Substitutions in a minibinder against a flavodoxin

The target is a flavodoxin from the Terrabacteria group: MKTIIVYESTHHGNTKKLVDAIAAAHHVAIIDVTAAARADLSQYETIGIASGVAFGKLYAASEAFVAEGLPEGKNVFFLYTCGKDSGKYADKVSALAEQKNCRVLGVYGCLGYDTYGPFRFIGGIAKGHPNSEDVAQAVAFVGNILKNK

Our starting binder is: MSPLMRELVEIMSEIMILLNFEPLEKERKALDALSGKIVGQGIAGPGQVRAVINFLEMVKKKNPGVDDKVYKRILRKLKKLLKKAKKAEAANQ

Co-folded model of the target and the binder:
């Protein structure tokens, strides 16, 4: 299964930490979402989208990639990091992918260190996340996707 | 950071979590700015606590879909903190 992960990560590197570990454990390519917008991804059978969360959803560039850059008819999966999980942050991008005849194979979310707004004055929330267990679970999640296809 | 200020910042952080479940970008940015102003003043007095109460009430009024149970719990914490801040101010005068 030829697989690439399109990622968007911010200043704390929460999402990059997951994606780097996945690429170290599995035979998958990784690409920044900005570069992915200009790339031909038609050769990949499976495309992961990995992002932090802002405003109750994945980051804007990641949403735009799913809406505009994601090829039709692909297997997809989502990874996200957030300061506090709702369980619903990937719902919009999953619906967008399905509108493009993509098959959503799964979604993995974990906590990530967040210092926005008042959080910065108490040292952040979700300190120490993603931790080694979060990372191991992300690696296992992708491993199951690759194994089952 | 004083105990009152830490308590107020922790409550503002609860408000930010409440806002994070909704697409409330303008409100989140406003709370970021308010928290910076309050901490920069260095005092968690009745005026600062009242400003946070007013912010929370305005957010709920403009966005009725915000979780009502969480909203009420946060407002109760703020009203209790307001009483503490008033008592501390009176003791210093």
């Amino acid at each position: 299964m030829k697989t690439i992960i399109v990622y968007e990560s911010t200043h704390h590197g929460n999402t990059k930490k997951l994606v780097d570990a996945i690429a170290a454990a599995h035979h998958v390519a990784i690409i920044d979402v900005t570069a992915a917008a200009r790339a031909d991804l038609s050769q990949y059978e499976t495309i992961g989208i990995a992002s932090g969360v802002a405003f109750g959803k994945l980051y804007a560039a990641s949403e735009a990639f799913v809406a505009e850059g994601l090829p039709e008819g692909k297997n997809v999966f989502f990874l996200y990091t957030c300061g506090k999980d709702s369980g619903k942050y990937a719902d919009k991008v999953s619906a967008l992918a399905e509108q493009k005849n993509c098959r959503v194979l799964g979604v993995y979310g974990c906590l990530g260190y967040d210092t926005y707004g008042p959080f910065r004055f108490i040292g952040g929330i979700a300190k120490g996340h993603p931790n080694s267990e979060d990372v191991a679970q992300a690696v296992a999640f992708v491993g199951n996707i690759l194994k089952n296809k | 950071m004083s105990p009152l200020m830490r308590e107020l910042v922790e409550i503002m952080s609860e408000i930010m979590i409440l806002l994070n479940f909704e697409p409330l970008e303008k409100e989140r940015k406003a709370l970021d700015a308010l928290s910076g102003k309050i901490v920069g003043q260095g005092i968690a007095g009745p005026g600062q606590v009242r400003a946070v109460i007013n912010f929370l009430e305005m957010v709920k009024k403009k966005n009725p879909g915000v979780d009502d149970k969480v909203y009420k719990r946060i407002l109760r914490k703020l009203k209790k903190l307001l009483k503490k801040a008033k008592k501390a101010e009176a003791a210093n005068q």

Every structure and every effect on binding here is a computer prediction, not a measurement.

1. We check two binder substitutions in silico, asparagine 20 to arginine and leucine 31 to tyrosine, and the mutant looks like a downgrade. Asn20 hydrogen-bonds, backbone to backbone, with target Gly56, whereas arginine only grazes that loop. Tyr31 reaches target Phe55 and Pro118, but the binder shifts, and its Ile17 and Glu25 lose their packing. The starting design remains the parent, our best so far.

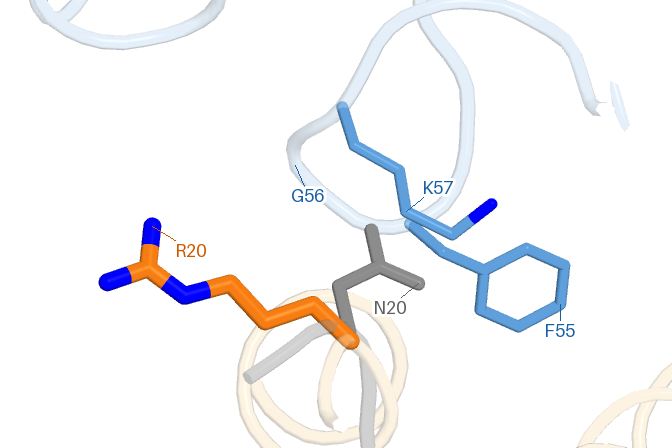
Asparagine 20 to arginine near target Phe55, Gly56 and Lys57, with the old binder laid onto the new pose, the old side chain gray, the new orange and the target blue. Only one of the repeated predictions is pictured each time, with dashes for its possible hydrogen bonds; the text follows the consensus of the predictions, so the two can differ.

2. Were the binder to take on glutamate 22 to serine and aspartate 32 to glutamate, the predicted result would be a large loss of binding. In the parent, Glu22 hardly meets the target, while Asp32, on the second helix, lies against target Tyr116 and Gly117 and forms a salt bridge with Arg120. The mutant cannot be placed reliably, so we have no new contacts to interpret.

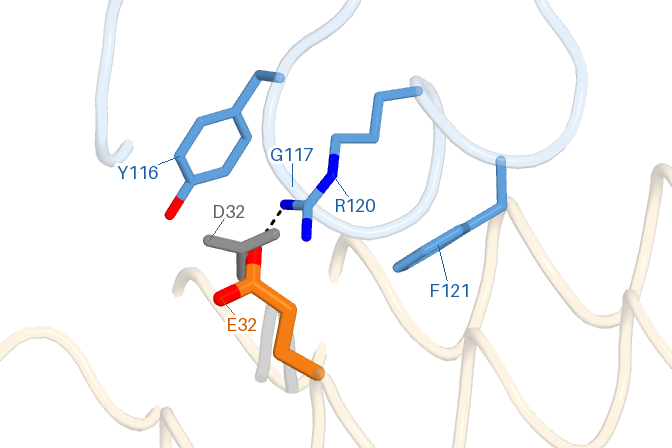
Aspartate 32 to glutamate beside target Tyr116, Gly117, Arg120 and Phe121.

3. The predicted effect of aspartate 32 to serine on binding is positive. Serine gives up the salt bridge to target Arg120 but stays against Tyr116. Elsewhere, binder Asn20 gains hydrogen bonds to the target's Gly56 backbone and Tyr89, and binder Glu22 settles against target Lys57. Perhaps a small, uncharged side chain lets the helices seat better. This mutant becomes the parent.

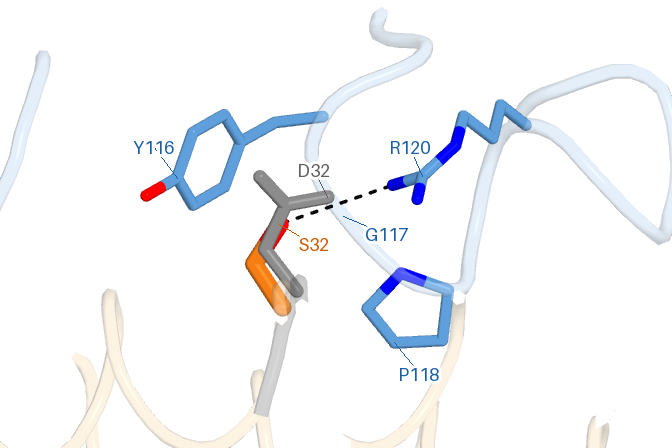
Aspartate 32 to serine beside target Tyr116, Gly117, Pro118 and Arg120.

4. Checked in silico, proline 23 to alanine with asparagine 54 to serine looks like a wash. Binder position 23 lies in the loop between the first two helices, and position 54 in the third helix. Neither holds a steady contact with the target before or after, which probably explains the indifference. We keep the parent.

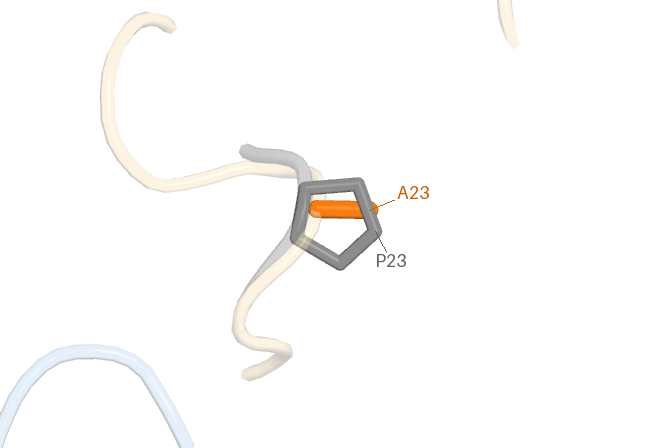
Proline 23 to alanine, with no target residue near enough to draw.

5. If we change phenylalanine 21 to glutamate, we expect essentially no change in binding. In this parent, the ring near the end of the first helix only brushes target Phe55 and Gly56, and glutamate does the same. When an acid can stand in for an aromatic ring, the side chain is probably contributing little. The parent stays.

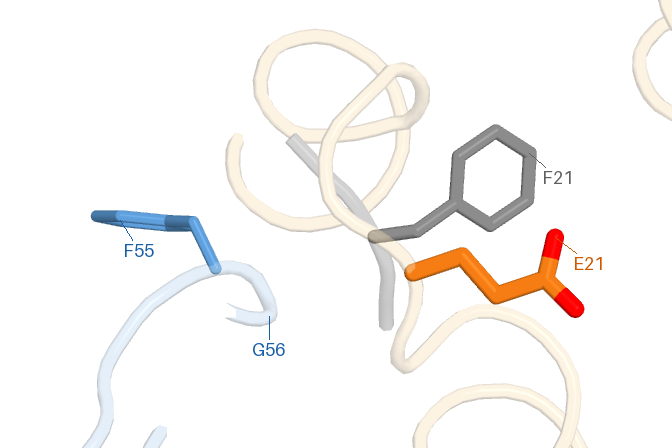
Phenylalanine 21 to glutamate near target Phe55 and Gly56.

6. The computed effect of phenylalanine 21 to valine with serine 32 to histidine is negative. Valine remains at the fringe. Histidine keeps serine's contact with target Tyr116, adds packing on Gly117, and hydrogen-bonds to both the Gly117 backbone and Arg120. Those additions do not explain a loss. Since position 21 has just tolerated a drastic change, I suspect the bulk at 32, though the two are not separated.

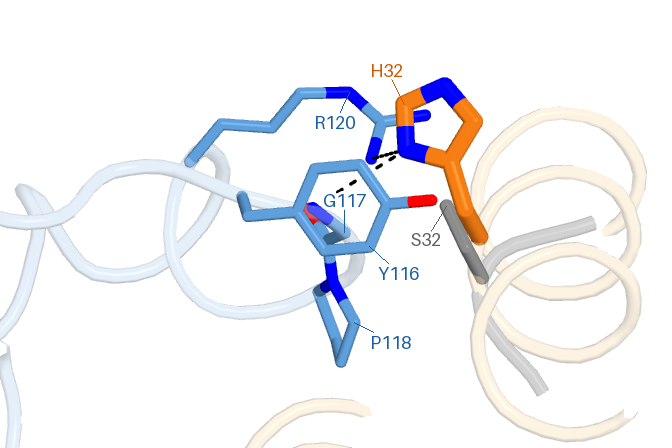
Serine 32 to histidine beside target Tyr116, Gly117, Pro118 and Arg120.

7. Next we model asparagine 20 to arginine, phenylalanine 21 to methionine and glutamate 25 to tryptophan, and this looks like a major downgrade. Arg20 trades the hydrogen bonds to target Gly56 and Tyr89 for a salt bridge with Asp114. Met21 makes no lasting contact, and Trp25 rests on target Phe55 as glutamate did. Binder Glu22 also loses target Lys57 and Lys92. The new salt bridge apparently cannot make up for these losses.

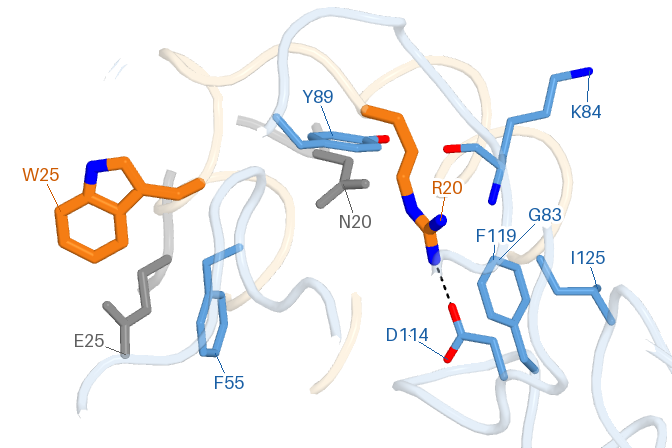
Asparagine 20 to arginine and glutamate 25 to tryptophan, with target residues including Phe55, Tyr89 and Asp114.

8. With methionine 16 to phenylalanine and glutamate 22 to valine, the predicted result would be weaker binding. The ring keeps methionine's contacts with target Tyr116, Pro118 and Phe119 and adds Gly117, but binder Met12 and Ser32 lose their packing nearby. Val22 abandons everything glutamate has here, including a backbone hydrogen bond with target Phe55 and a salt bridge with Lys92. Either substitution could be responsible.

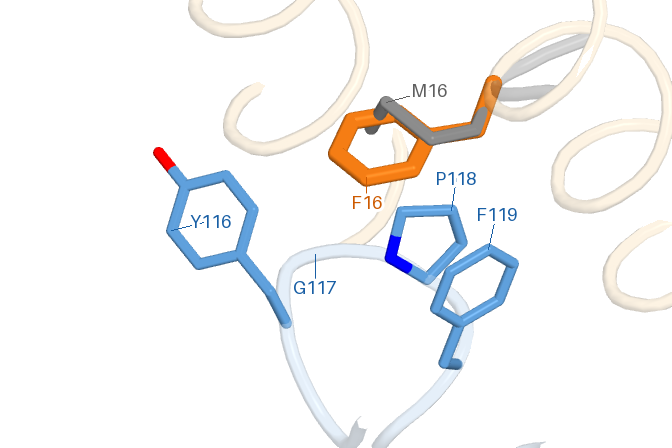
Methionine 16 to phenylalanine against target Tyr116, Gly117, Pro118 and Phe119.

9. The modelled effect of phenylalanine 21 to glutamine, arginine 28 to glutamate and lysine 29 to leucine is positive. Gln21 makes a backbone hydrogen bond to target Lys88, and binder Glu22 forms a salt bridge with that lysine. Positions 28 and 29 still lie on target Phe55, although Arg28's hydrogen bond to its backbone goes, as do Asn20's bonds to the target. Leucine may suit the aromatic ring better than lysine, but no substitution is isolated. All three enter the parent.

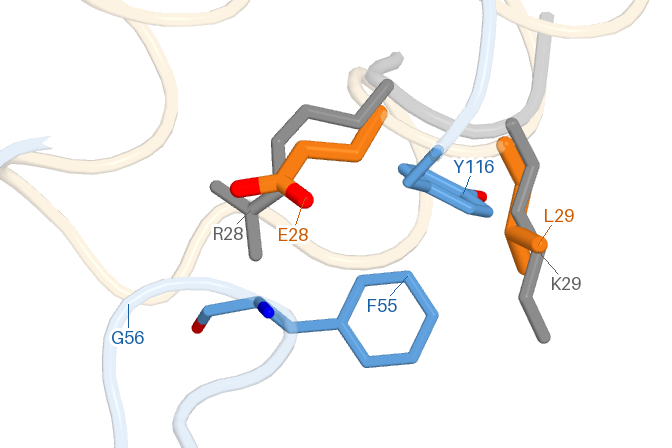
Arginine 28 to glutamate and lysine 29 to leucine near target Phe55, Gly56 and Tyr116.

10. In silico, glutamate 28 to tyrosine with glycine 36 to leucine looks like a severe downgrade. Tyr28 extends from target Phe55 to Tyr116, and Leu36 presses on target Phe121, which glycine only skims. Binder Asn20 regains backbone partners, while Glu22 loses target Lys88. The contacts do not readily explain so large a drop, though two bigger side chains may crowd the second helix against the target.

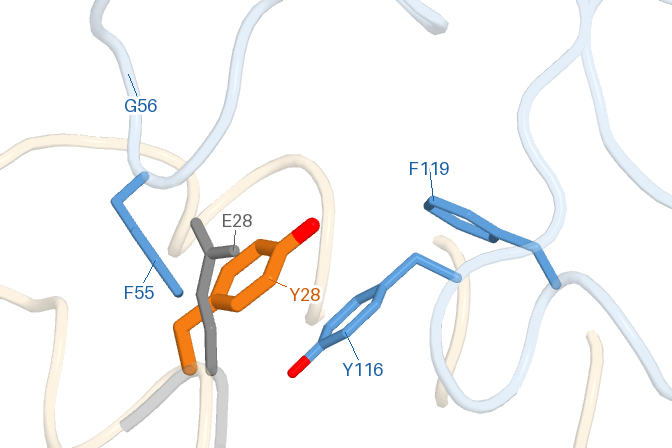
Glutamate 28 to tyrosine near target Phe55, Gly56, Tyr116 and Phe119.

11. Were we to combine glutamate 22 to arginine, proline 23 to leucine and serine 35 to tryptophan, predicted binding would fall sharply. No dependable bound arrangement emerges, so we can reason only from the parent. There, Glu22 pairs with target Lys88, which arginine could repel, and Pro23 is peripheral. Ser35 sits against target Pro118, where there may be no room for tryptophan.

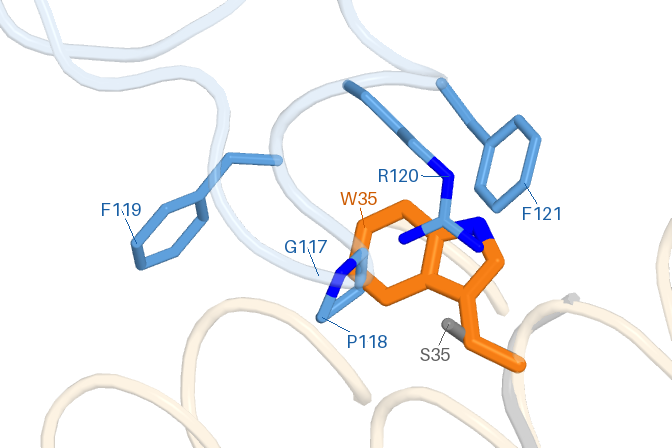
Serine 35 to tryptophan near target Pro118, Arg120 and Phe121, with the mutant laid onto the parent's pose.

12. The expected effect of proline 23 to alanine with glutamate 28 to methionine is positive. Ala23 stays at the edge, while Met28 spans target Phe55 and Tyr116, a natural setting for a flexible, nonpolar side chain. Binder Asn20 now hydrogen-bonds to the backbone of target Phe55 and Gly56, though Glu22 loses its salt bridge. Methionine is the likelier contributor, since Ala23 was part of a neutral pair in an earlier parent. We carry both forward.

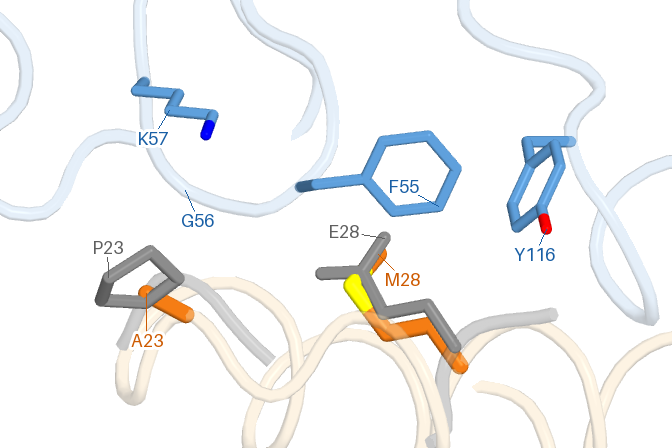
Glutamate 28 to methionine and proline 23 to alanine near target Phe55, Gly56, Lys57 and Tyr116.

13. We model leucine 29 to methionine with serine 35 to aspartate, and it looks like a large step down. Met29 lies on target Phe55 just as leucine does. Asp35 keeps target Pro118 and adds Phe121 and a salt bridge with Arg120, while binder Val9 moves from Phe121 to Pro118. Placing a charge against these nonpolar rings may cost more than the salt bridge repays, although Met29 could share the blame.

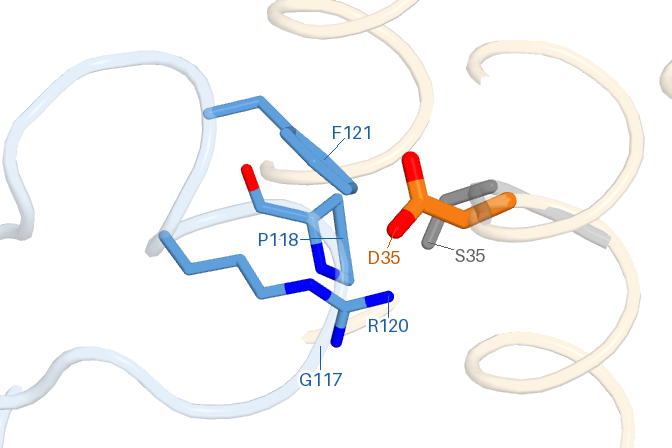
Serine 35 to aspartate beside target Gly117, Pro118, Arg120 and Phe121.

14. Should the binder take on isoleucine 17 to threonine, asparagine 20 to aspartate and glutamate 25 to tyrosine, we would expect much weaker binding. Ile17 touches target Lys84, Phe119 and Ile125, but the smaller, polar threonine keeps only Lys84. Asp20 retains the bond to the target's Gly56 backbone and loses the one to Phe55, perhaps because aspartate lacks asparagine's donor group. Tyr25 simply stays on Phe55. Both losses plausibly contribute.

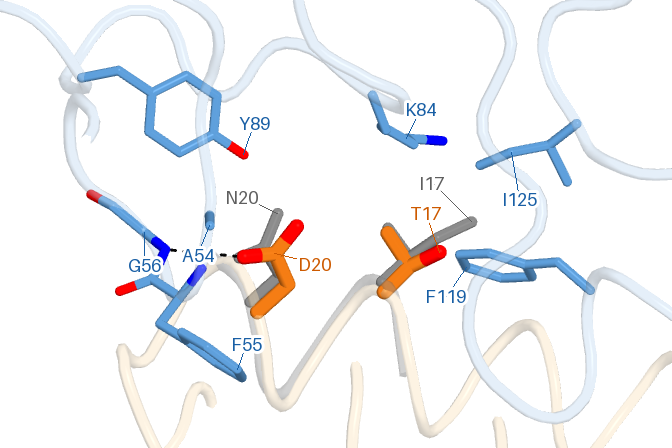
Asparagine 20 to aspartate and isoleucine 17 to threonine, with target residues including Phe55, Gly56, Lys84, Phe119 and Ile125.

15. The predicted effect of asparagine 20 to tyrosine is strongly negative, and here we have a single substitution. Tyrosine lies against target Val53, Lys84 and Tyr89 but forfeits the hydrogen bonds to the Phe55 and Gly56 backbone. Binder Ile17 also loses target Ile125, and a new salt bridge from binder Glu25 to target Lys57 does not compensate. A compact, neutral amide seems to fit this loop best.

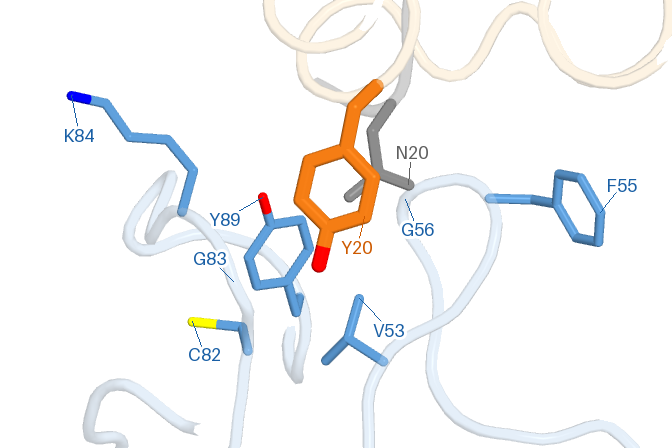
Asparagine 20 to tyrosine among target residues including Val53, Phe55, Gly56, Lys84 and Tyr89.

16. Checked in silico, arginine 6 to valine with methionine 28 to leucine looks like a heavy downgrade. Arg6, early in the first helix, only grazes target Ile122, and valine has no steady contact. Leu28 keeps target Phe55 but no longer reaches Tyr116. Methionine's longer, unbranched shape may matter, although valine, which is less favorable in helices, could also hurt.

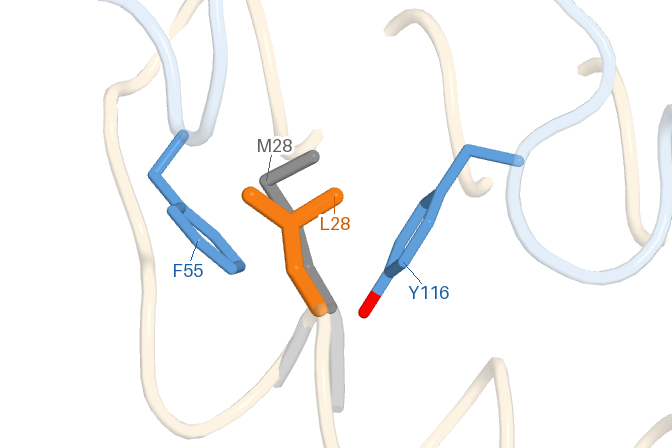
Methionine 28 to leucine beside target Phe55 and Tyr116.

17. Were the binder given valine 9 to leucine, serine 13 to alanine and methionine 16 to glutamate, the computed result would be a large loss of binding. All three keep their target partners: Phe121 and Ile122 for position 9, Phe119 for 13, and Tyr116, Pro118 and Phe119 for 16. Binder Met1 loses target Phe121, while Ser32 gains hydrogen bonds to target Arg120. The chemistry may matter more than the partners, since Glu16 puts a charge among nonpolar rings.

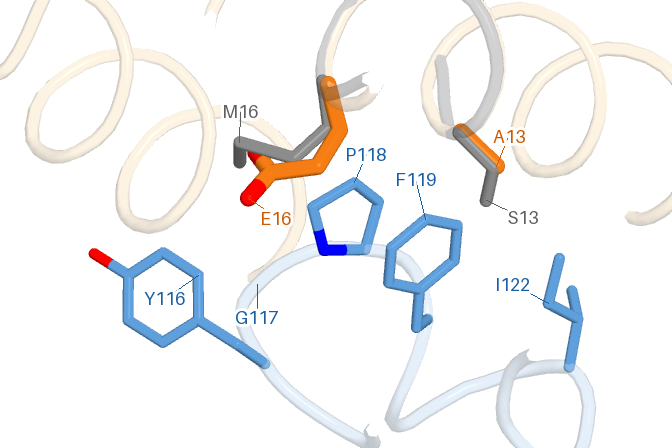
Methionine 16 to glutamate and serine 13 to alanine near target Tyr116, Pro118, Phe119 and Ile122.

18. The modelled effect of serine 13 to lysine with methionine 16 to glutamate is strongly negative. No trustworthy placement is found for this mutant. In the parent, both positions face target Phe119, so we are bringing two charges onto a hydrophobic patch. Glu16 is shared with the previous mutant, which strengthens the suspicion against it without isolating it. The parent stands.

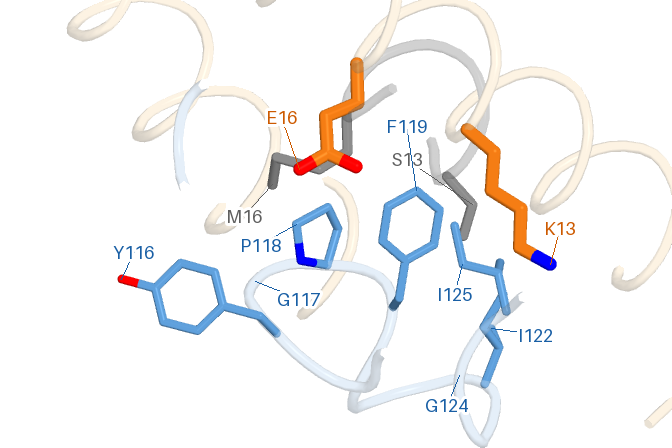
Methionine 16 to glutamate and serine 13 to lysine, with target residues including Tyr116, Pro118, Phe119 and Ile122.

Our best design overall is mutant 12: MSPLMRELVEIMSEIMILLNQEALEKEMLALSALSGKIVGQGIAGPGQVRAVINFLEMVKKKNPGVDDKVYKRILRKLKKLLKKAKKAEAANQ

It differs from the start by Gln21, Ala23, Met28, Leu29 and Ser32. It is predicted to bind far better, and its modelled interface is a confident one.

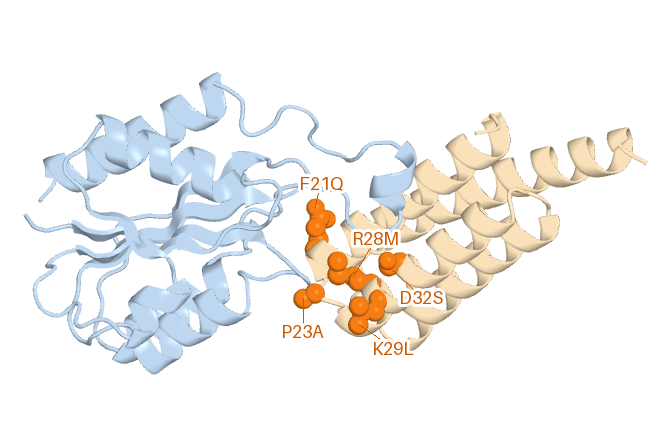
The final complex, with the target pale blue, the binder pale orange and side chains that differ from the start as orange spheres.

So what does this target want? The predictions favor a largely nonpolar face over the target's stretch from Tyr116 to Ile125. The binder supplies it with Val9, Met12, Met16 and Ile17 on the first helix, helped by Met1 and Val39 on target Phe121. Around target Phe55, they favor Leu29 and a flexible Met28 that also reaches Tyr116, with Glu25 alongside. At binder position 20 they favor asparagine, which can hydrogen-bond to the backbone of the target's Phe55 and Gly56.

They also favor keeping binder positions 13, 32 and 35 as small, uncharged serines and leaving Gly36 alone, although only the serine at 32 is tested by itself. Binder positions 21, 23 and 54 appear more forgiving.

The predictions argue against bulk at binder position 20 and, less directly, against charge at 13, 16 and 35 or large side chains at 32, 35 and 36. Nor do they favor adding contacts for their own sake: several mutants gain a salt bridge yet fare worse, while one that gives up its salt bridge to target Arg120 is predicted to bind better.